Q: What is the target?

A: A TOBE domain-containing protein from Echinicola, possibly just one domain of it. The site spans several strands and neighbouring loops, mixing hydrophobic and charged side chains.

Q: Take these starting sequences, with the nanobody binder numbered sequentially along its chain.

Target: MNQVEGQISGIQSSDHMSLVFLDLGNGIEFQSILLDTQESAHYLQKGNRVNILFKETELVLSKEKEINISLENQILASITEIKKGEILTRIRLKTVIGDLVALISTTSSNNMSLKVKEPILAMVKFNEVILSPL

Binder: QVQLQESGGGLVQAGGSLRLSCAASGTTFIIFLMGWYRQAPGKERELVAGIDSDDDTFYADSVKSRFTISRDNAKNTVYLQMNSLKPEDTAVYYCAALVQSRASRLYWGQGTQVTVSS

Co-folded model of the target and the binder:
Amino acid sequence: MNQVEGQISGIQSSDHMSLVFLDLGNGIEFQSILLDTQESAHYLQKGNRVNILFKETELVLSKEKEINISLENQILASITEIKKGEILTRIRLKTVIGDLVALISTTSSNNMSLKVKEPILAMVKFNEVILSPL
Amino acid sequence: QVQLQESGGGLVQAGGSLRLSCAASGTTFIIFLMGWYRQAPGKERELVAGIDSDDDTFYADSVKSRFTISRDNAKNTVYLQMNSLKPEDTAVYYCAALVQSRASRLYWGQGTQVTVSS
Repeated sequence: MNQVEGQISGIQSSDHMSLVFLDLGNGIEFQSILLDTQESAHYLQKGNRVNILFKETELVLSKEKEINISLENQILASITEIKKGEILTRIRLKTVIGDLVALISTTSSNNMSLKVKEPILAMVKFNEVILSPL
Repeated sequence: QVQLQESGGGLVQAGGSLRLSCAASGTTFIIFLMGWYRQAPGKERELVAGIDSDDDTFYADSVKSRFTISRDNAKNTVYLQMNSLKPEDTAVYYCAALVQSRASRLYWGQGTQVTVSS
């Protein structure tokens, strides 16, 4: 499980859903879609700091550093470690907001020819991002 | 806006050396990495060498140990020292800046031709 800290910079609510905007610093903004509102979850307030969580299996990697794709949450990284298994490959990433881990198929890792120190784009869809109070 | 200006390309015989430079100017966006891509005729543009804000470096396997990327501490300038050049290094070399933002951006220089003759 990847975990980073950020500040709620905005909230847009409709019905029983909220789209939460998160300032991670360094010009990075994430989004999360929740089935909560400010009324149903008191921690959902602009200015609050929160834990931001997303699975290692939901982190998508691309060698294209500028890509028109419906993955809202994007961060540049450098590969620091590649731990290849028979089926799954674990990739450690350095980013300006801390270390992340991607878990991808070994077939994908081989086909992409990933290398340690290589710059890469890491992305996660807004519905795979979970918020938790500090 | 980041603006990039390359210099140092040209024609050289195999085994020779060239030094490319790239000066960056413009906005104060967070630059994740500066470096060079290259594009040979009929091939896709590939990352050749890069240096990040922590001075960590990356090299493509095809140029490792022959090329050295460095940064001028006093200037927003990066250099690519290219030694032991081979005909297969012939390409247009583009300076690039990877900028961290909500969506990542690539900024490109105009390109400089490197031609390595047999």

How do they meet?

A: All structures and binding outcomes here are computer predictions, not measurements. The binder's CDR1 covers target Leu76 and Pro119, its CDR2 aspartates pair with target Lys94, and its CDR3 reaches from target Glu29 to Lys65 and Glu66. This design is our first reference.

Q: L106H changes binder Leu106 in CDR3, which grazes target Lys65 and Glu66. Is tighter binding predicted?

A: No, about as tight, so the reference stays. His106 meets Lys65 and forms a backbone hydrogen bond to Glu66, but losses elsewhere in CDR3 may offset this.

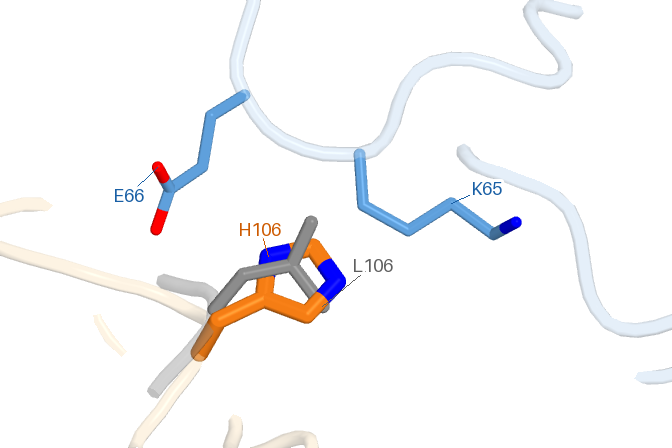
L106H beside target Lys65 and Glu66, with the old side chain gray, the new orange and target residues blue. Each close-up shows one of several predicted models, with close polar atoms joined by dashes; the discussion ignores those that don't recur across predictions.

Q: In D54R+T57N+F58Y+S104N, binder Asp54 starts paired with target Lys94, Thr57 brushing Lys117, Phe58 covering Lys117 through Pro119, and Ser104 contacting Lys65 and Leu76. What is the predicted outcome?

A: Essentially unchanged binding, so none is kept. Arg54 puts like charge beside Lys94, Tyr58 retains only Glu118, and both asparagines make little contact. New contacts from binder Arg105 to target Gln74 may compensate.

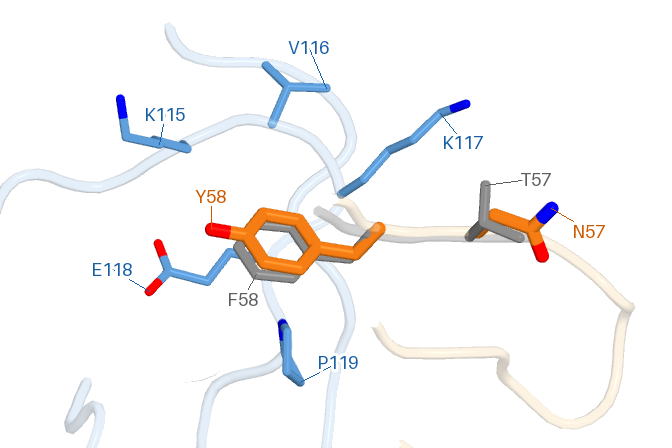
F58Y and T57N beside target Lys115 through Pro119.

Q: Binder Leu98 in CDR3 rests against target Lys65 and Leu76. Where is L98T predicted to land?

A: Far below the reference, with no reliable placement on the target. Threonine is probably too short and polar to cover this greasy patch.

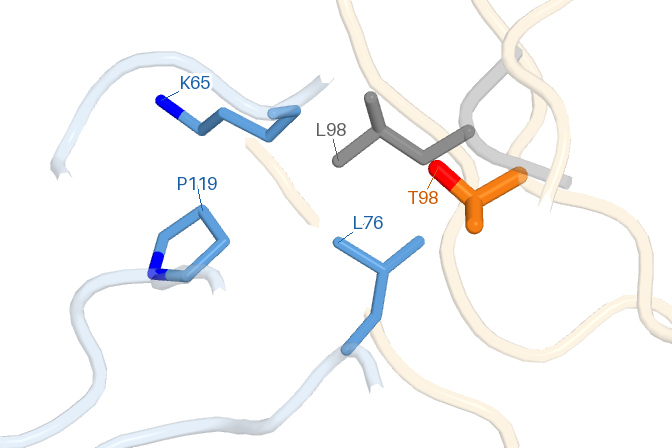
L98T beside target Lys65, Leu76 and Pro119.

Q: Binder Leu33 touches target Pro119, while Ser104 touches Leu76 and hydrogen-bonds to the Lys65 backbone. Is L33Y+S104V predicted to weaken or strengthen association?

A: It strengthens it in the model and becomes the reference. Tyr33 stays on Pro119, and Val104 contacts Lys65, Leu76 and Leu121. Aromatic rings sit well against proline and valine adds hydrophobic contact, so either could contribute.

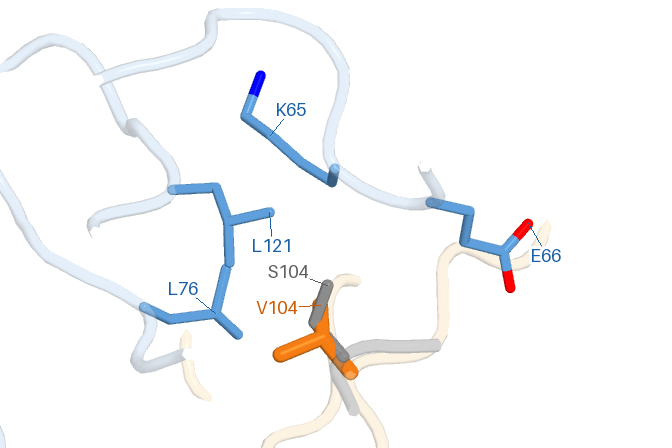
S104V among target Lys65, Glu66, Leu76 and Leu121.

Q: Binder Asp56 now pairs with target Lys94 and Lys117, and Arg102 shares a backbone hydrogen bond with Gly27. Should D56S+R102K bind more tightly?

A: No, predicted binding is about the same, and the reference stays. Ser56 gives up the salt bridges, while Lys102 keeps the backbone bond and touches target Glu29. Asp56's charge seems dispensable, at least in this combination.

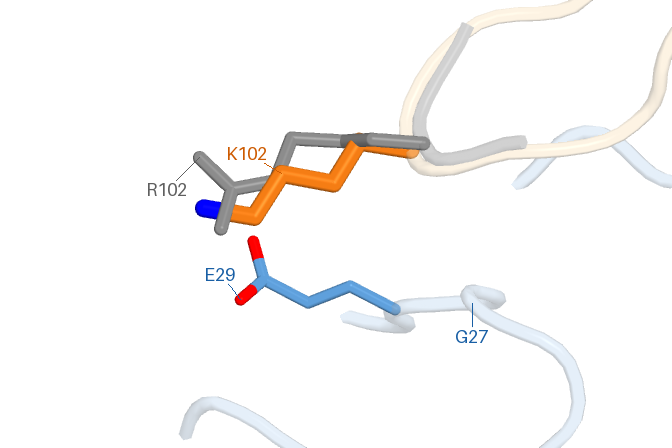
R102K beside target Gly27 and Glu29.

Q: Binder Asp52 in CDR2 forms a salt bridge with target Lys94. What outcome is expected for D52E?

A: Impaired binding is predicted, so aspartate stays. Glu52 keeps the bridge and adds a hydrogen bond to target Ser78, so the contacts don't explain the drop. The longer side chain may fit less comfortably.

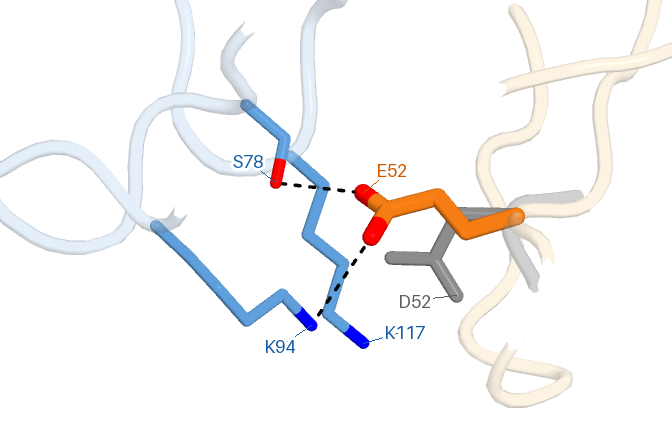
D52E near target Ser78, Lys94 and Lys117.

Q: Y33R+D56E+L98V+L106V replaces binder residues that touch, respectively, target Pro119; Lys94 and Lys117; Lys65, Leu76 and Pro119; and Glu66. Where does the prediction put it?

A: Far below the reference, without a dependable binding arrangement. Shrinking Leu98 echoes L98T, and Arg33 could repel the target's lysines, but neither can be singled out.

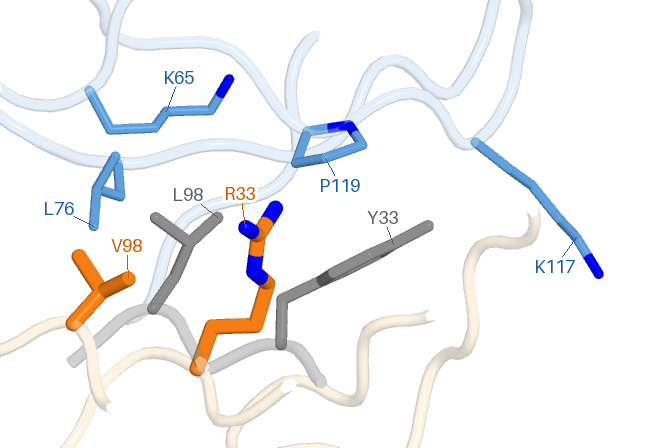
Y33R and L98V near target Lys65, Leu76, Lys117 and Pro119.

Q: Binder Phe32 in CDR1 lies against target Leu76, Ala77 and Val96. With Tyr33, Asp56 and Leu106 placed as just described, does F32Y+Y33T+D56R+L106Y weaken or strengthen the modelled association?

A: It weakens it greatly in the model, which settles on no trustworthy complex. Losing the ring at 33, adding a hydroxyl at 32 or placing arginine near lysines could each hurt. The reference stays.

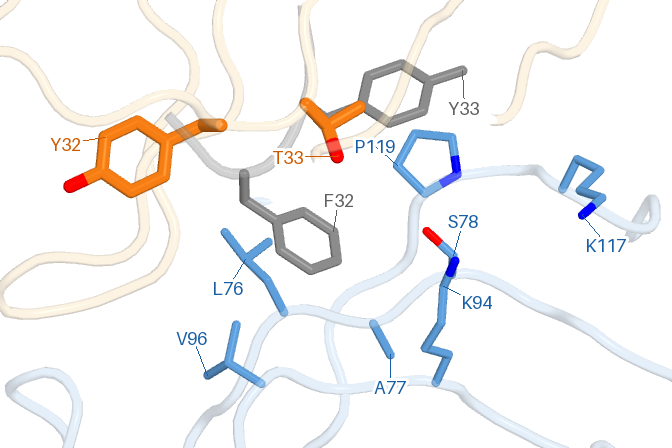
F32Y and Y33T, laid onto the earlier design's pose, near target Leu76, Ala77, Val96 and Pro119.

Q: Binder Leu106 touches target Glu66 and bonds to it through the backbone. Is L106E predicted to bind more tightly?

A: Yes, and it becomes the reference. Glu106 keeps those contacts and adds target Lys65. Its negative charge plausibly suits that lysine, although no salt bridge appears.

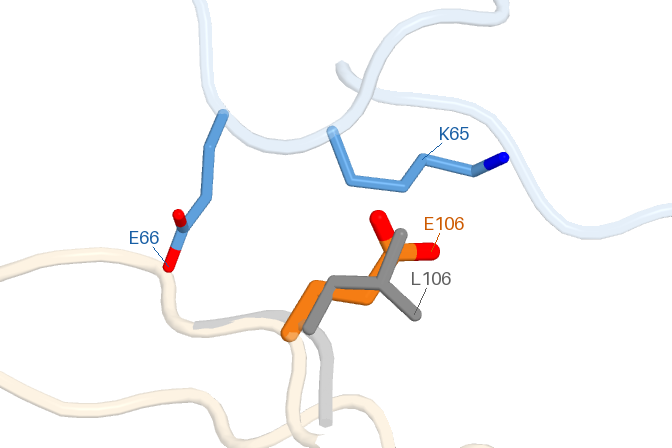
L106E beside target Lys65 and Glu66.

Q: Binder Val104 now contacts target Lys65, Gln74, Leu76 and Leu121. What is the predicted outcome of reverting it with V104S?

A: Roughly unchanged binding, so valine stays. Ser104 trades those contacts for a hydrogen bond to target Glu66, and binder Tyr33 gains one to the Lys117 backbone. This suggests that Tyr33 supplied the earlier gain from L33Y+S104V.

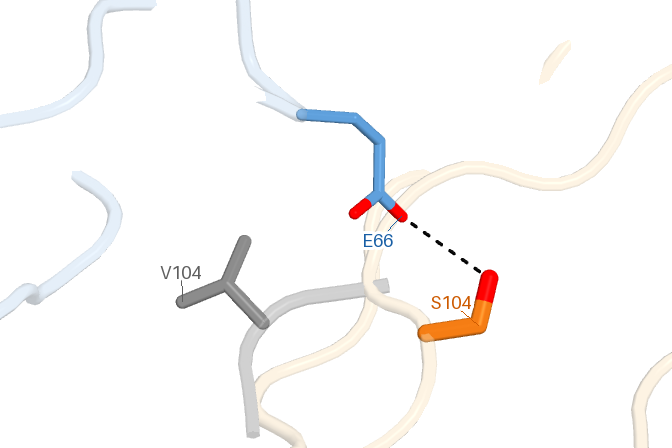
V104S beside target Glu66, with the old binder laid onto the new pose.

Q: Binder Tyr33 rests on target Pro119, and Glu106 on Lys65 and Glu66. Where is Y33W+E106K expected to land?

A: Far below the reference. Trp33 still meets Pro119, but Lys106 retains only Glu66. Repulsion from Lys65 is a plausible cause, though tryptophan's bulk may also matter.

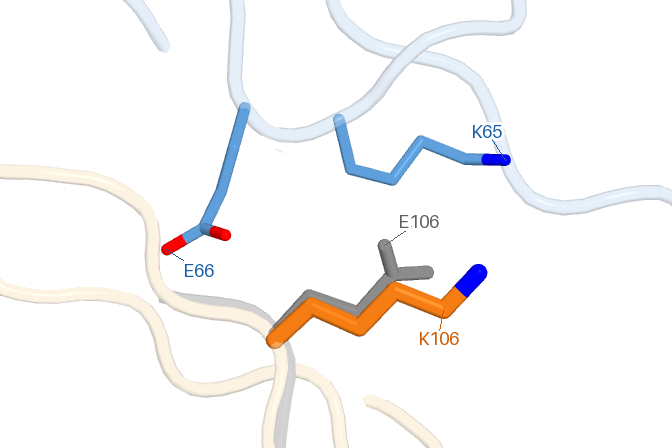
E106K beside target Lys65 and Glu66.

Q: Binder Ile30 skims target Asn26, Phe32 covers Leu76, Ala77 and Val96, Arg102 engages Gly27 and Glu29, and Arg105 skims Glu66. Does I30F+F32Y+R102L+R105P weaken or strengthen predicted association?

A: It weakens it sharply, leaving the predicted placement uncertain, so nothing is kept. Leu102 cannot form arginine's salt bridge to Glu29, and proline could distort CDR3, but the individual effects are unresolved.

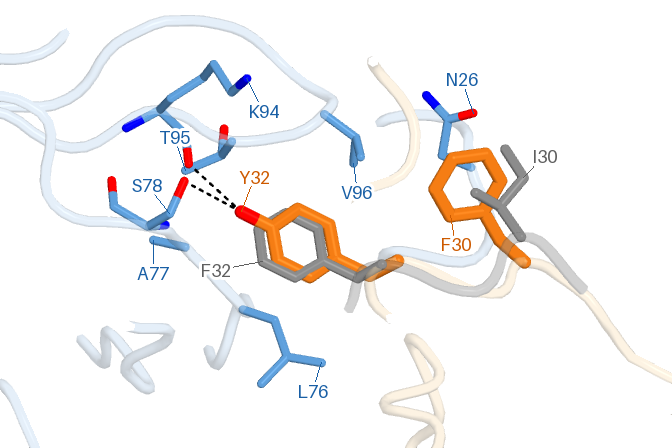
F32Y and I30F near target Asn26, Leu76, Ala77 and Val96.

Q: I30Q+E106W alters the binder's light contact with target Asn26 and its contacts with Lys65 and Glu66. Is tighter binding expected?

A: No, far weaker binding is predicted, with no convincing docking, and the reference stays. Tryptophan removes the charge near Lys65 and may crowd that loop, though Gln30 could share responsibility.

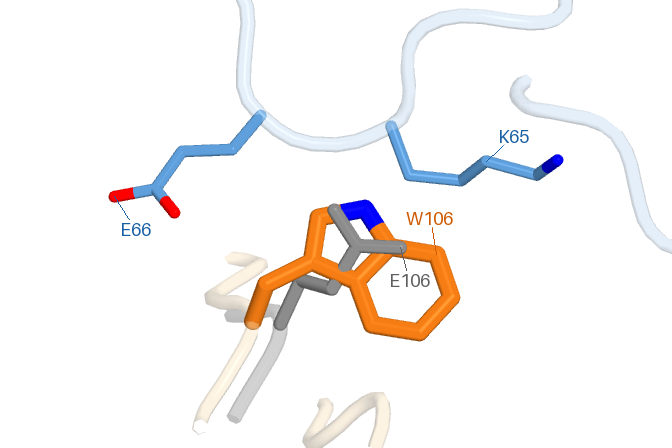
E106W beside target Lys65 and Glu66.

Q: What is the predicted outcome of F32Y alone, where binder Phe32 covers target Leu76, Ala77 and Val96?

A: Impaired binding, so phenylalanine stays. Of those partners, Tyr32 keeps only Val96. The hydroxyl probably displaces the ring from this hydrophobic surface, which may partly explain the earlier mutants containing F32Y.

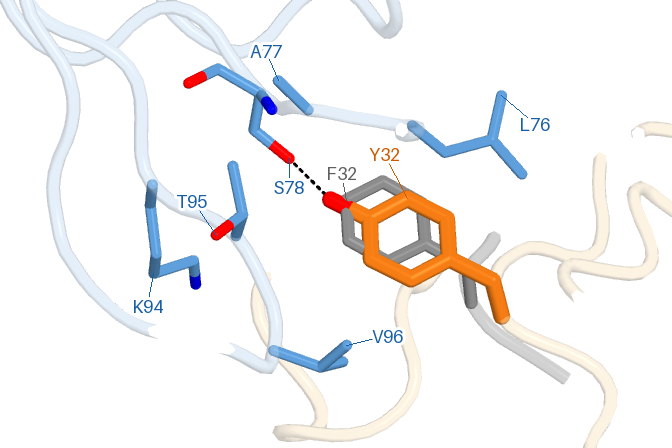
F32Y near target Leu76, Ala77, Ser78 and Val96.

Q: Binder Phe29 has no lasting target contact, Leu98 meets target Lys65, Leu76 and Pro119, Val104 meets Lys65, Gln74, Leu76 and Leu121, and Arg105 grazes Glu66. Where is F29S+L98F+V104S+R105K predicted to land?

A: Above the reference, which it replaces. Phe98 keeps leucine's partners, perhaps filling the space better, and Lys105 forms a salt bridge with Glu66. Ser104 hydrogen-bonds to Lys65 and Gln74, while Ser29 makes no steady contact. V104S alone changed little, but the credit cannot be divided further.

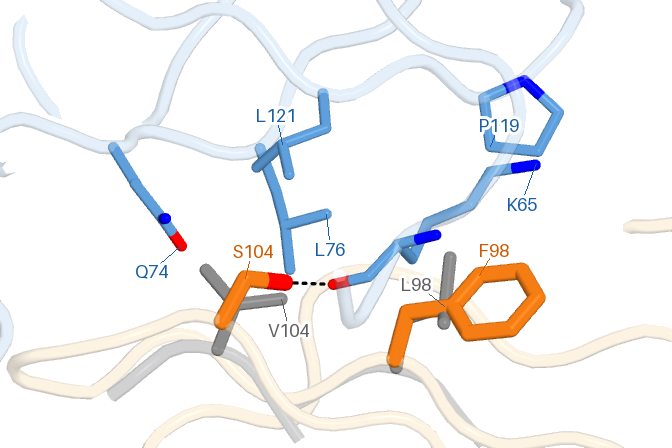
V104S and L98F among target Lys65, Gln74, Leu76, Pro119 and Leu121.

Q: Which design is best overall?

A: That mutant, which differs from the start by F29S+L33Y+L98F+R105K+L106E. It has a confidently modelled interface and far better predicted binding than the start.

Final binder: QVQLQESGGGLVQAGGSLRLSCAASGTTSIIFYMGWYRQAPGKERELVAGIDSDDDTFYADSVKSRFTISRDNAKNTVYLQMNSLKPEDTAVYYCAAFVQSRASKEYWGQGTQVTVSS

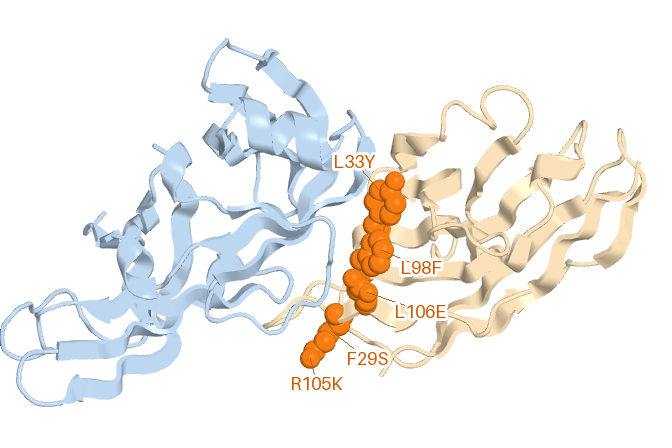
The final complex, with the target pale blue, the binder pale orange and side chains that differ from the start as orange spheres.

Q: What does this target want from a binder?

A: The predictions favor hydrophobic cover for target Leu76, Val96 and Pro119: binder Phe32, Tyr33, and leucine or phenylalanine at 98. Around that, they favor binder Asp52 against target Lys94 and Glu106 near Lys65. Binder Gln100, unchanged throughout, hydrogen-bonds to the target backbone, and Lys105 complements target Glu66, though neither contribution is isolated. Binder positions 54 and 56 appear more forgiving, and 104 accepts serine or valine.

The predictions disfavor a small side chain at binder position 98, tyrosine at 32 and glutamate at 52. Lysine and tryptophan at 106 also look risky, although each appears only alongside another mutation.